Student: Which surface of the target does this antibody cover?

Tutor: The target is a type IV restriction endonuclease Mrr domain-containing protein from Thermoprotei. The antibody Fv covers a patch of helices, loops and a strand, where charged and hydrophobic side chains mingle. All structures and outcomes here are computed predictions, untested by experiment.

Student: The target sequence is: MRLARIRYRQRLLRERYGIIGVVAGRYLEAGFHVRLMHPTRHGPVHILALKGDRKFVIEVAATRRVDDEVLIKLVDKAKSLGGEPVLILYGKSPRVSGDLANKLRELGVRLRIVRG

The starting antibody is: VH: QVQLVESGGGVVRPGRSLRLSCAASGFTISTSNMNWVRQAPGKGLEWVAYIFVMINKTYYRDSVKGRFTISRDDSKNTLYLQMNSLRTEDTAVYYCARAPWSSSSSKNKDGDQEVWGLGTTVTVSS VL: DIVMTQSPLSLSVTPGEPASISCRSSQSVLYDDGIGNLDWYLQKPGHSPQLLIYLGSFRVSGVPDRFSGSGSGTEYTLKISRVEAEDVGVYYCMQLEQFPRTFGQGTKLEIK

Computed backbone of the complex, before any changes:
């Protein structure tokens, strides 16, 4: 019963938001409240995920090549929302380039891999 | 050819200052993430300082904060470590290193590889 | 500070045989589920250190595939499937999860 409701919401999210919706669905399944394309002064947040006192500000990327500007804006969005910045690499078997890993470490951006 | 050459080491008494230099060739220092790492005689590696150029931010190990300053002179393509109030426990070989995957020009391709200098020796003794 | 403890501190290996070096941290250095914020270095005799493995398991370009890294949380392992003469030196793990970044004390690898 609860599983059927979650799967229905996951389908709607995927249809409306593509890979951002797929990732948001994984957070719903894990018990988070999610807000998609949440507006900020630095542009919309792909996913704002809330559970307890944890607040994640999430950027979803399908490739390992992420522009520096995207990462800087993610940090700024997280600061404005008082949340933790997270980059999610979505794909079948995404690899983390050393360049990206170094940038994420130094910016304080957490990395997660979500397999599709 | 990408190269780093350290200089400015020497023998000094406690409380004195030294400035280490790290001259870069084959790449641009101003667009490269750089480390200082030291190794005391017969001991292991110890991270000292780092500069992250994307946001121009510097980091230091706690034992050197307020005494050491990482900086650079882009016109000379040179990295510096200003070391003040030196202590005997600062005795080490000091390496400068370009961090792997520095954000230098993508056309250069060897910007993905780590580069270390040969080191310069600092001895602090009374 | 996160203390990194390597084991063994010295290792003598017959050429062609496997080697295994462990690194334990005083607290979790987990960057992501399944990914540790931990790098492995080799310092060959008379040379500067060189990076082998980043984020626990990713090989730097040009590093032979006989080197592999694994682990999570507080326990990490570097394995060499077949030790060769050029693998001689001191191996260091380093955590990058917290400042100050800290190295293990090193593991000296020698050939029997």
């Amino acid at each position: 019963m609860r599983l059927a409701r979650i799967r229905y919401r996951q389908r709607l999210l995927r249809e409306r938001y593509g890979i951002i919706g797929v990732v948001a669905g994984r957070y719903l399944e894990a018990g988070f409240h999610v807000r998609l394309m949440h507006p900020t002064r630095h542009g919309p947040v792909h996913i704002l995920a809330l559970k307890g006192d944890r607040k994640f500000v999430i950027e979803v990327a399908a490739t390992r090549r992420v522009d520096d500007e995207v990462l800087i804006k993610l940090v700024d969005k997280a600061k404005s929302l008082g949340g933790e910045p997270v980059l999610i690499l979505y794909g079948k078997s995404p690899r983390v380039s050393g360049d990206l890993a170094n940038k994420l470490r130094e910016l304080g951006v957490r990395l997660r891999i979500v397999r599709g | 050819q990408v190269q780093l050459v350290e200089s400015g080491g020497g023998v000094v008494r406690p409380g004195r200052s030294l400035r280490l230099s790290c001259a870069a060739s084959g790449f641009t220092i101003s667009t490269s993430n750089m480390n200082w790492v030291r190794q005391a005689p017969g001991k292991g590696l110890e991270w000292v300082a780092y500069i992250f150029v994307m946001i121009n931010k510097t980091y230091y190990r706690d034992s050197v904060k307020g005494r050491f300053t990482i900086s650079r002179d882009d016109s000379k393509n040179t990295l510096y470590l200003q070391m003040n109030s030196l202590r005997t426990e600062d005795t080490a070989v000091y390496y400068c290193a370009r961090a792997p995957w520095s954000s230098s020009s993508s056309k250069n391709k060897d910007g993905d590889q780590e580069v270390w200098g040969l080191g310069t020796t600092v001895t602090v003794s009374s | 500070d996160i203390v990194m403890t390597q084991s063994p501190l010295s290792l003598s290996v017959t050429p062609g045989e496997p080697a295994s070096i462990s690194c334990r941290s005083s607290q979790s250095v987990l960057y992501d589920d399944g990914i540790g914020n931990l790098d492995w270095y080799l310092q060959k005799p008379g040379h500067s250190p060189q990076l082998l493995i980043y984020l626990g398991s990713f090989r730097v370009s040009g590093v032979p595939d006989r080197f592999s890294g694994s682990g999570s949380g507080t326990e990490y392992t570097l394995k060499i499937s077949r030790v060769e003469a050029e693998d001689v030196g001191v191996y260091y793990c380093m955590q990058l999860e917290q400042f100050p970044r800290t190295f293990g004390q090193g593991t000296k690898l020698e050939i029997k």

How are the residues labelled?

Tutor: H: marks the heavy chain and L: the light chain, while target residues have no prefix. Numbering is sequential along each chain, not by an antibody scheme. Each trial is compared with the parent sequence, meaning the best design so far.

Student: What happens with glycine in place of H:Ile55, in CDR-H2?

Tutor: It is computed to be strongly unfavorable. The isoleucine rests against Leu107, and the variant has no reliable binding pose. Glycine removes a hydrophobic side chain and loosens the backbone, and either could matter.

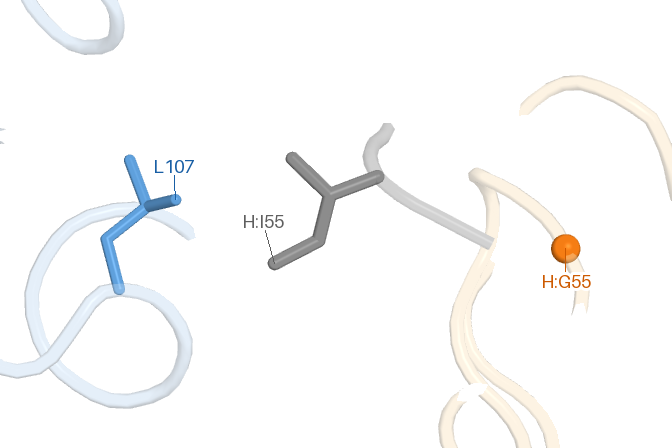
Glycine in place of H:Ile55 is overlaid on the parent pose near Leu107, with the old residue gray, the new orange and the target blue. The close-ups each come from a single predicted structure, whose polar contacts are dashed; a bond that most other predictions lack is treated as absent in the text.

Student: And glutamine in place of L:Leu55, in CDR-L2?

Tutor: This too is computed to be strongly unfavorable. Leucine lies against Ala101 and Arg105, whereas the variant cannot be placed with confidence. A polar amide probably suits the alanine methyl and arginine's hydrocarbon stem less well.

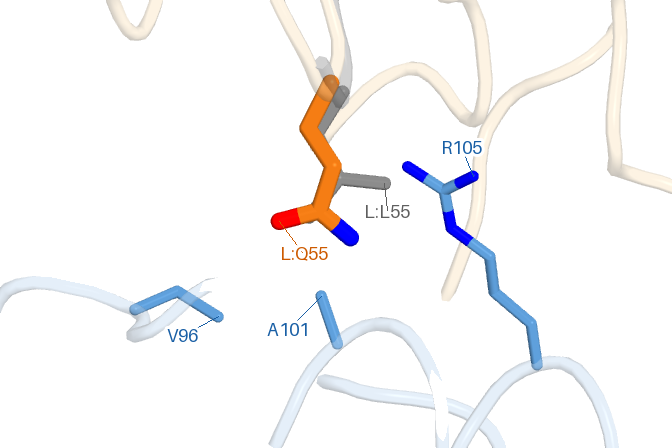
Glutamine in place of L:Leu55 is overlaid on the parent pose beside Val96, Ala101 and Arg105.

Student: What about glycine in place of H:Ile55 together with asparagine in place of L:Glu97, in CDR-L3?

Tutor: The pair is computed to be strongly unfavorable, with no dependable pose. Neutral asparagine cannot keep glutamate's salt bridge to Arg110, but the glycine alone is already so damaging that asparagine's effect is unknown.

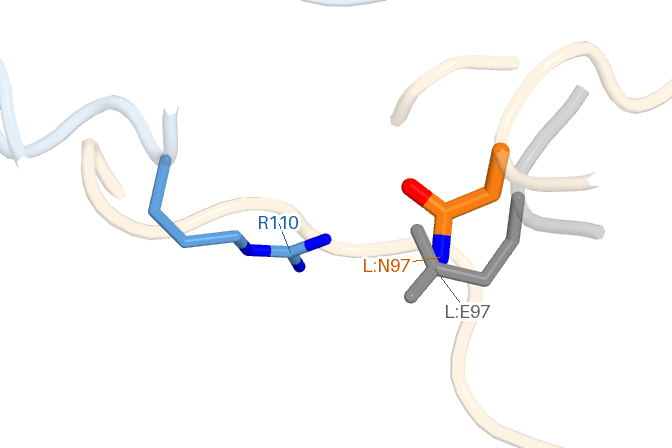
Asparagine in place of L:Glu97 is overlaid on the parent pose near Arg110.

Student: How does tryptophan in place of L:Tyr31, in CDR-L1, fare?

Tutor: It is computed to be unfavorable. Tyrosine hydrogen-bonds to the Val109 backbone, lies against Arg110 and Leu111, and bonds to Arg110 through its own backbone. With tryptophan the pose becomes uncertain, perhaps because the larger ring fits poorly.

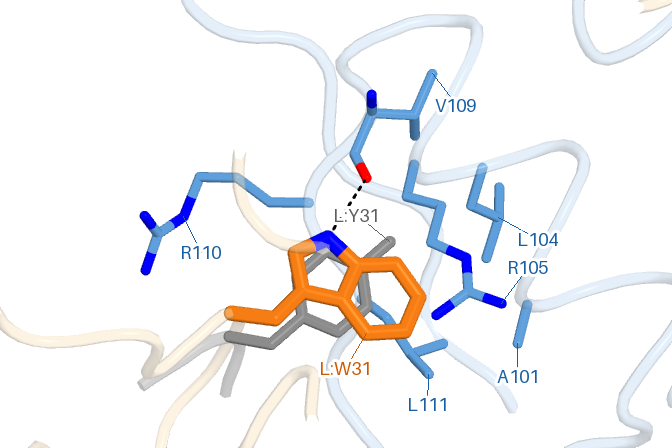
Tryptophan in place of L:Tyr31 is shown with Val109, Arg110 and Leu111.

Student: What of arginine in place of H:Met54, in CDR-H2, with leucine in place of H:Pro100, in CDR-H3?

Tutor: The combination is computed to be favorable and becomes the parent sequence. Methionine touches Asp68, Ile72, Lys103 and Leu107; arginine keeps Ile72 and forms a salt bridge with Asp76. Proline only grazes Asn102, while leucine settles against it and adds a backbone hydrogen bond, plausibly helped by removing proline's constraining ring.

Elsewhere, H:Tyr50 gains a hydrogen bond to Glu106, H:Ser102 bonds to Asp99, and H:Ile55 meets Lys79. Neither replacement can be credited alone.

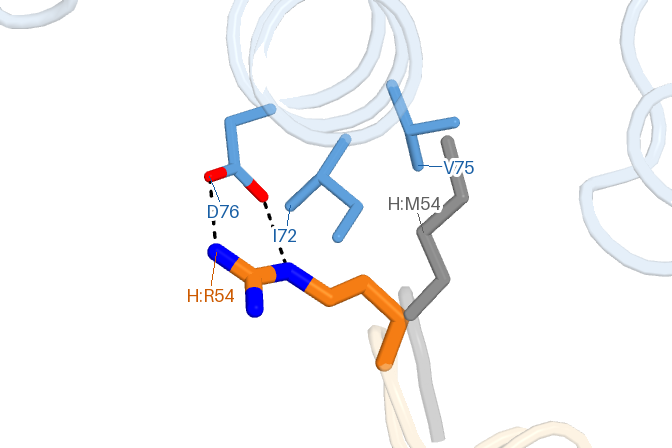
Arginine in place of H:Met54 appears near Ile72, Val75 and Asp76, with the old binder overlaid on the new pose.

Student: And valine in place of L:Tyr31?

Tutor: That is computed to be neutral, so tyrosine stays. In this parent sequence, tyrosine touches Leu104 and Arg105 and bonds to the Val109 backbone. Valine makes no lasting contact, and H:Ser104 loses a bond to the Asp68 backbone, so these interactions appear dispensable here.

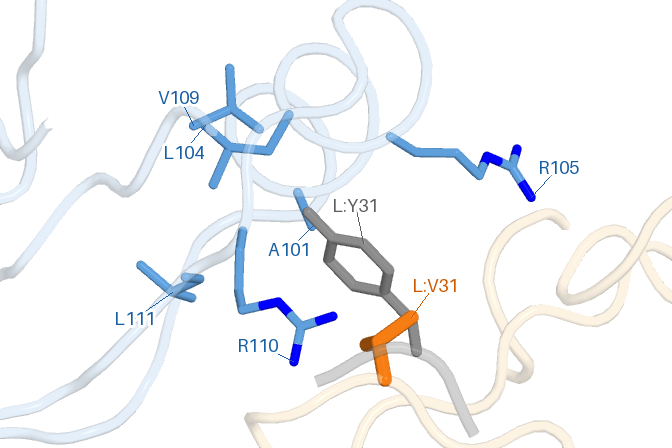
Valine in place of L:Tyr31 is shown with Leu104, Arg105 and Val109.

Student: What does tryptophan in place of L:Tyr54, a framework residue, do?

Tutor: The replacement is computed to be strongly unfavorable. Tyrosine sits against Gly98 and Asn102, and no trustworthy pose emerges with tryptophan. Glycine lets a ring approach the helix closely, which may leave little room for a bigger one.

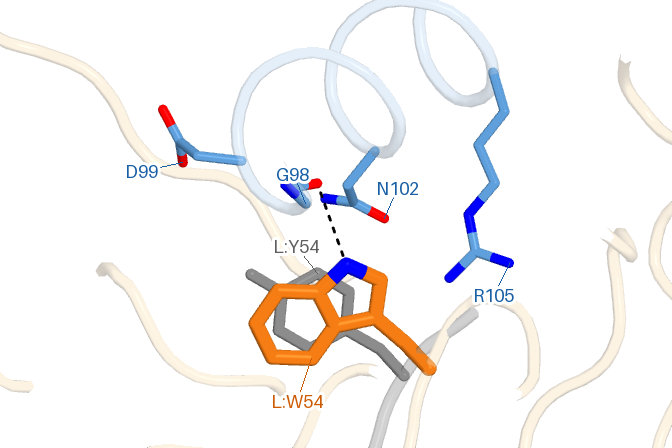
Tryptophan in place of L:Tyr54 is shown with Gly98, Asp99 and Asn102.

Student: How about arginine in place of H:Phe52, in CDR-H2?

Tutor: This is computed to be favorable and is carried forward. Phenylalanine leans on Leu107. Arginine preserves that contact and adds hydrogen bonds to the backbones of Arg105 and Glu106. Carbonyls near a helix end are often free to accept such bonds, which may explain the gain. H:Tyr50 also bonds to the Glu106 backbone and L:Ile35 meets Val96, although H:Ser104 loses its bond to Asp68.

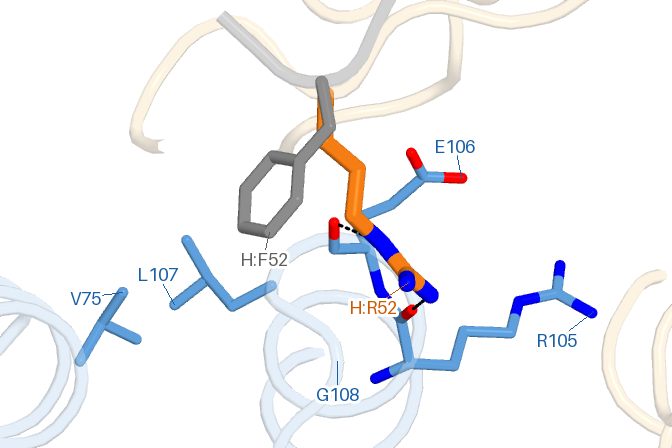
Arginine in place of H:Phe52 is shown with Arg105, Glu106 and Leu107.

Student: And leucine in place of that new H:Arg52?

Tutor: Leucine is computed to be unfavorable. It still touches Leu107, but its side chain cannot donate hydrogen bonds. New salt bridges from L:Asp32 and L:Glu97 to Arg110 do not compensate, suggesting that arginine's bonds to the target backbone matter.

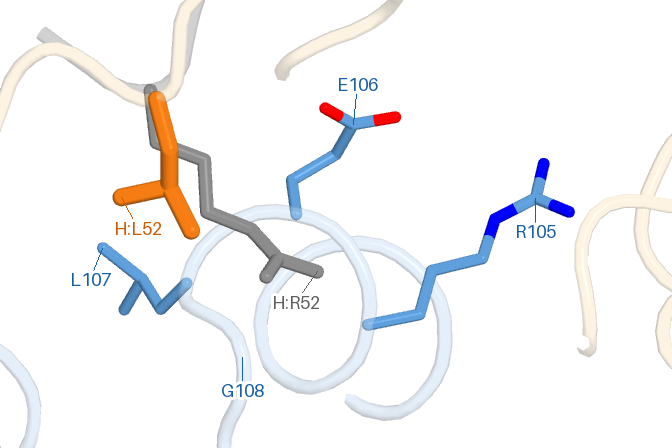
Leucine in place of H:Arg52 is shown with Arg105, Glu106 and Leu107.

Student: What follows from leucine in place of L:Tyr31 plus proline in place of L:Phe58, in CDR-L2?

Tutor: Together they are computed to be strongly unfavorable. Leucine gives up tyrosine's contacts with Leu104, Arg105, Val109 and Leu111, and L:Asp32 also leaves Leu111. Phenylalanine covers Ser97 and Gly98, whereas proline merely brushes Gly98. The earlier tolerance of valine points toward proline as the problem, but this trial cannot separate them.

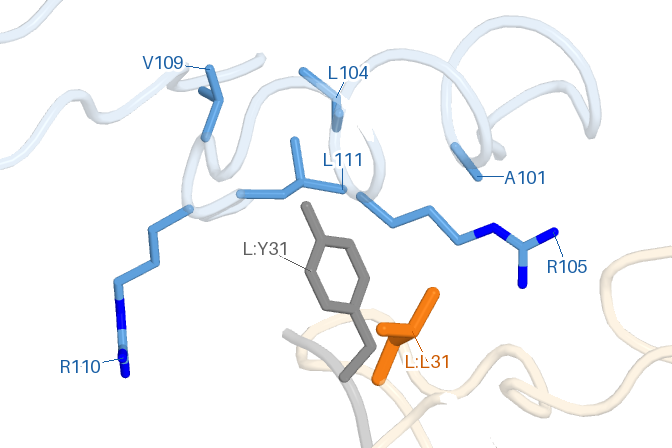
Leucine in place of L:Tyr31 is shown with Leu104, Arg105, Val109 and Leu111.

Student: And glutamate in place of both H:Arg54 and H:Trp101, the latter in CDR-H3?

Tutor: That variant is computed to be strongly unfavorable and lacks a credible pose. In the parent sequence, arginine touches Ile72 and pairs with Asp76, while tryptophan spreads over Lys103, Glu106 and Leu107. Glutamates offer less hydrophobic surface and may be repelled by Asp76 and Glu106, though each one's share is unclear.

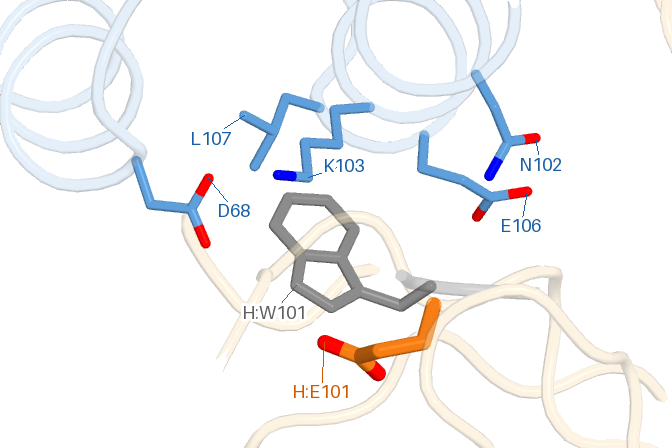
Glutamate in place of H:Trp101 is overlaid on the parent pose near Lys103, Glu106 and Leu107.

Student: What about tyrosine in place of L:Phe58?

Tutor: The effect is computed to be negligible, and phenylalanine remains. Both rings cover Ser97 and Gly98. Tyrosine adds a hydrogen bond to the Val96 backbone, which may only repay the cost of taking its hydroxyl out of water.

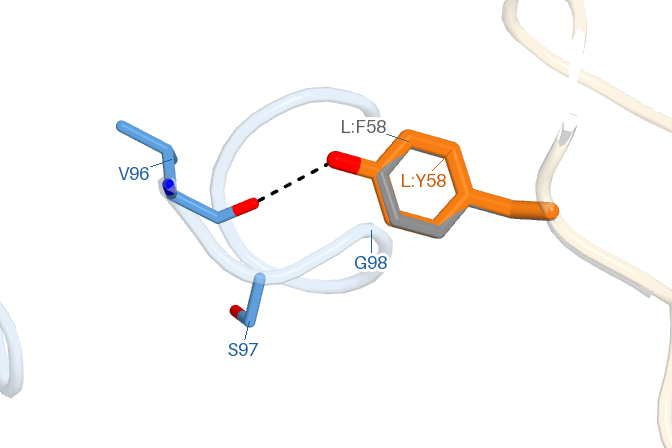
Tyrosine in place of L:Phe58 is shown with Val96, Ser97 and Gly98.

Student: How does glutamate in place of L:Asp33, in CDR-L1, compare?

Tutor: It is computed to be favorable and joins the parent sequence. Aspartate touches only Ile113, whereas glutamate lies along Leu111, Arg112 and Ile113 and hydrogen-bonds to the Ile113 backbone. The charge is unchanged, so extra reach along this strand is the likely benefit. H:Trp101 also gains hydrogen bonds to Asp68 and Asn102, while L:Ile35 leaves Val96.

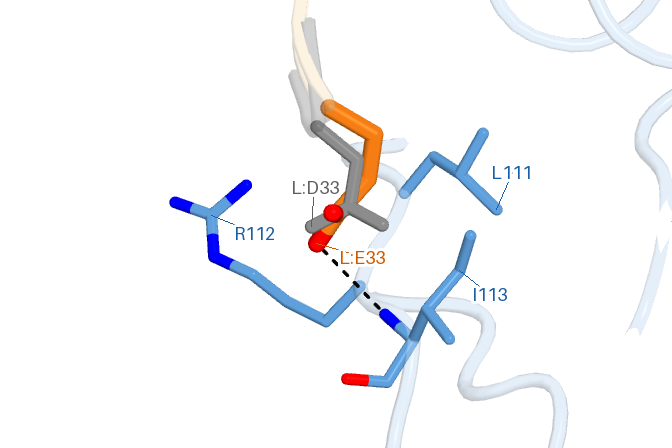
Glutamate in place of L:Asp33 is shown with Leu111, Arg112 and Ile113.

Student: What of asparagine in place of H:Trp101 with aspartate in place of L:Leu96, in CDR-L3?

Tutor: This pairing is computed to be unfavorable. Asparagine trades tryptophan's broad coverage for a hydrogen bond to Asp99, which H:Ser102, H:Ser103 and H:Ser104 stop bonding to. Aspartate turns leucine's contact with Arg105 into a salt bridge, but sits near the like-charged Glu106. Either replacement could outweigh the new links elsewhere to Lys79, Arg110 and Arg115.

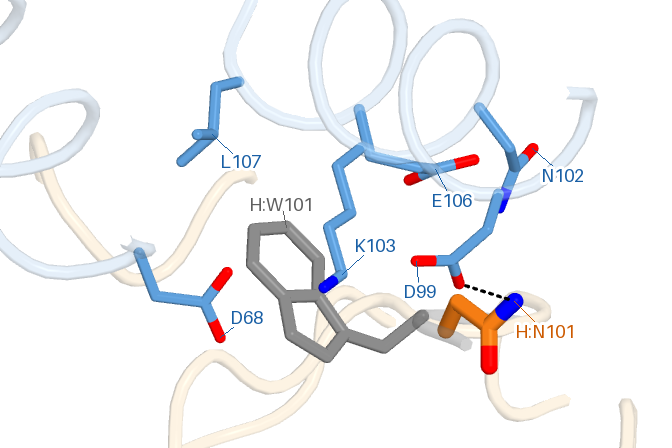
Asparagine in place of H:Trp101 is shown with Asp68, Asp99, Lys103 and Glu106.

Student: And histidine in place of H:Ser103, in CDR-H3?

Tutor: It is computed to be neutral, so serine is retained. The serine's backbone bonds to Asp99. Histidine finds no persistent partner, and the backbone bond from H:Ser104 to Asp99 also disappears. Those bonds apparently contribute little.

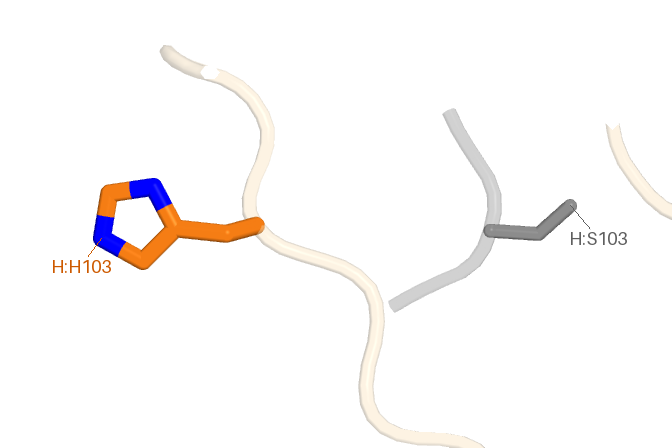
Histidine in place of H:Ser103 appears with the old binder overlaid on the new pose and no target residue near enough to draw.

Student: What happens with aspartate in place of H:Asn33, in CDR-H1?

Tutor: The change is computed to be strongly unfavorable. Asparagine hydrogen-bonds to both the side chain and backbone of Glu106. Aspartate has nearly the same shape but puts a negative charge where the donor was, so repulsion is the likely cause. CDR-H3 also loses backbone bonds to Asn102 and Asp99, though it gains a bond to Lys103.

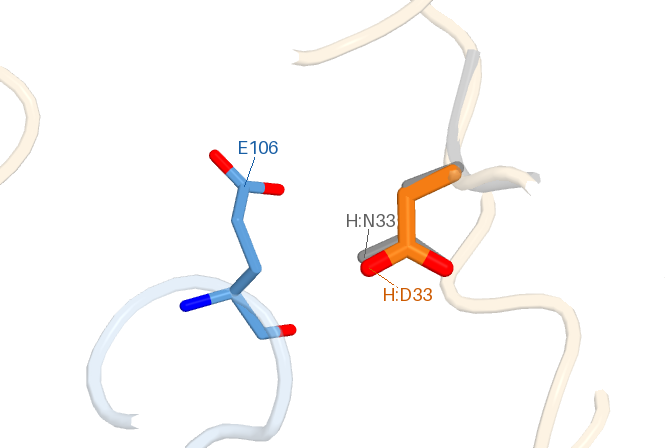
Aspartate in place of H:Asn33 is shown with Glu106.

Student: And lysine in place of H:Asn33 with tyrosine in place of H:Trp101?

Tutor: These are computed to be strongly unfavorable together. Despite its complementary charge, lysine only rests against Glu106, and tyrosine holds none of tryptophan's contacts. H:Tyr50 and H:Arg52 lose bonds to the target backbone, and H:Arg54 leaves Ile72. The loss cannot be assigned to either replacement alone.

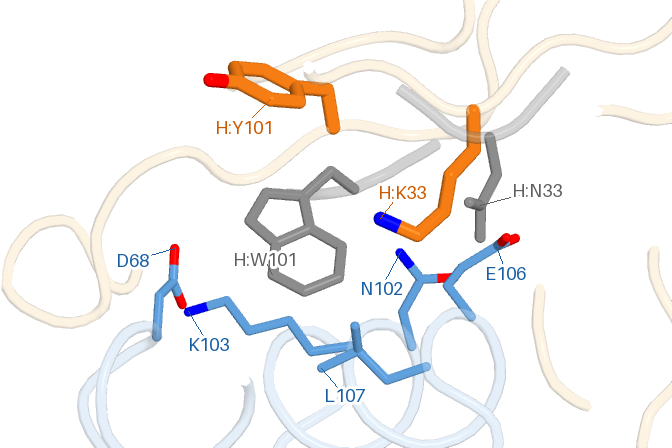
Tyrosine in place of H:Trp101 and lysine in place of H:Asn33 are shown with Asp68, Lys103, Glu106 and Leu107.

Student: Which design is best overall?

Tutor: The one carrying H:Arg52, H:Arg54, H:Leu100 and L:Glu33. It is computed to be far more favorable than the start, with a confidently predicted interface. Its sequence is: VH: QVQLVESGGGVVRPGRSLRLSCAASGFTISTSNMNWVRQAPGKGLEWVAYIRVRINKTYYRDSVKGRFTISRDDSKNTLYLQMNSLRTEDTAVYYCARALWSSSSSKNKDGDQEVWGLGTTVTVSS VL: DIVMTQSPLSLSVTPGEPASISCRSSQSVLYDEGIGNLDWYLQKPGHSPQLLIYLGSFRVSGVPDRFSGSGSGTEYTLKISRVEAEDVGVYYCMQLEQFPRTFGQGTKLEIK

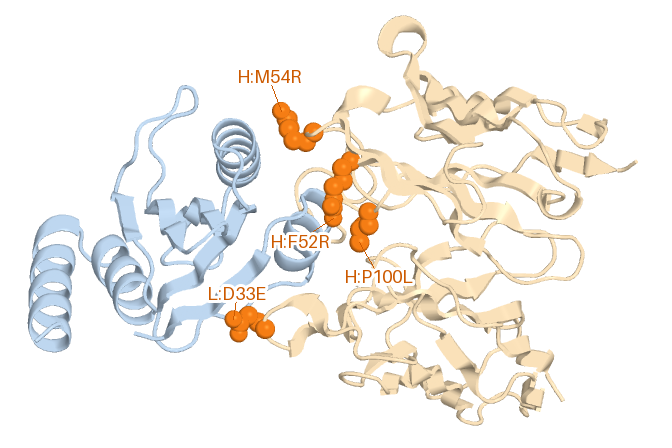
The whole complex shows the target in pale blue and the binder in pale orange, with side chains that differ from the start as orange spheres.

Student: So what does this target want from a binder?

Tutor: The predictions favor hydrogen-bond donors around Glu106 and the neighboring backbone, supplied by H:Asn33, H:Tyr50 and H:Arg52. Along the strand, they favor the longer reach of L:Glu33. They also favor hydrophobic contact from L:Leu55 at Ala101 and Arg105, tyrosine over tryptophan at L:Tyr54, and isoleucine over glycine at H:Ile55, although that residue is not among the final contacts.

H:Arg54 and H:Leu100 are supported as a pair, lying against Ile72 and Asn102, but the Asp76 salt bridge does not persist. The broad ring of H:Trp101 looks valuable, though it is never replaced alone. L:Phe58 tolerates tyrosine, H:Ser103 histidine, and L:Tyr31 valine in an earlier parent sequence.

The predictions argue against negative charge near Glu106, a polar side chain in place of L:Leu55, and extra bulk at L:Tyr31 or L:Tyr54.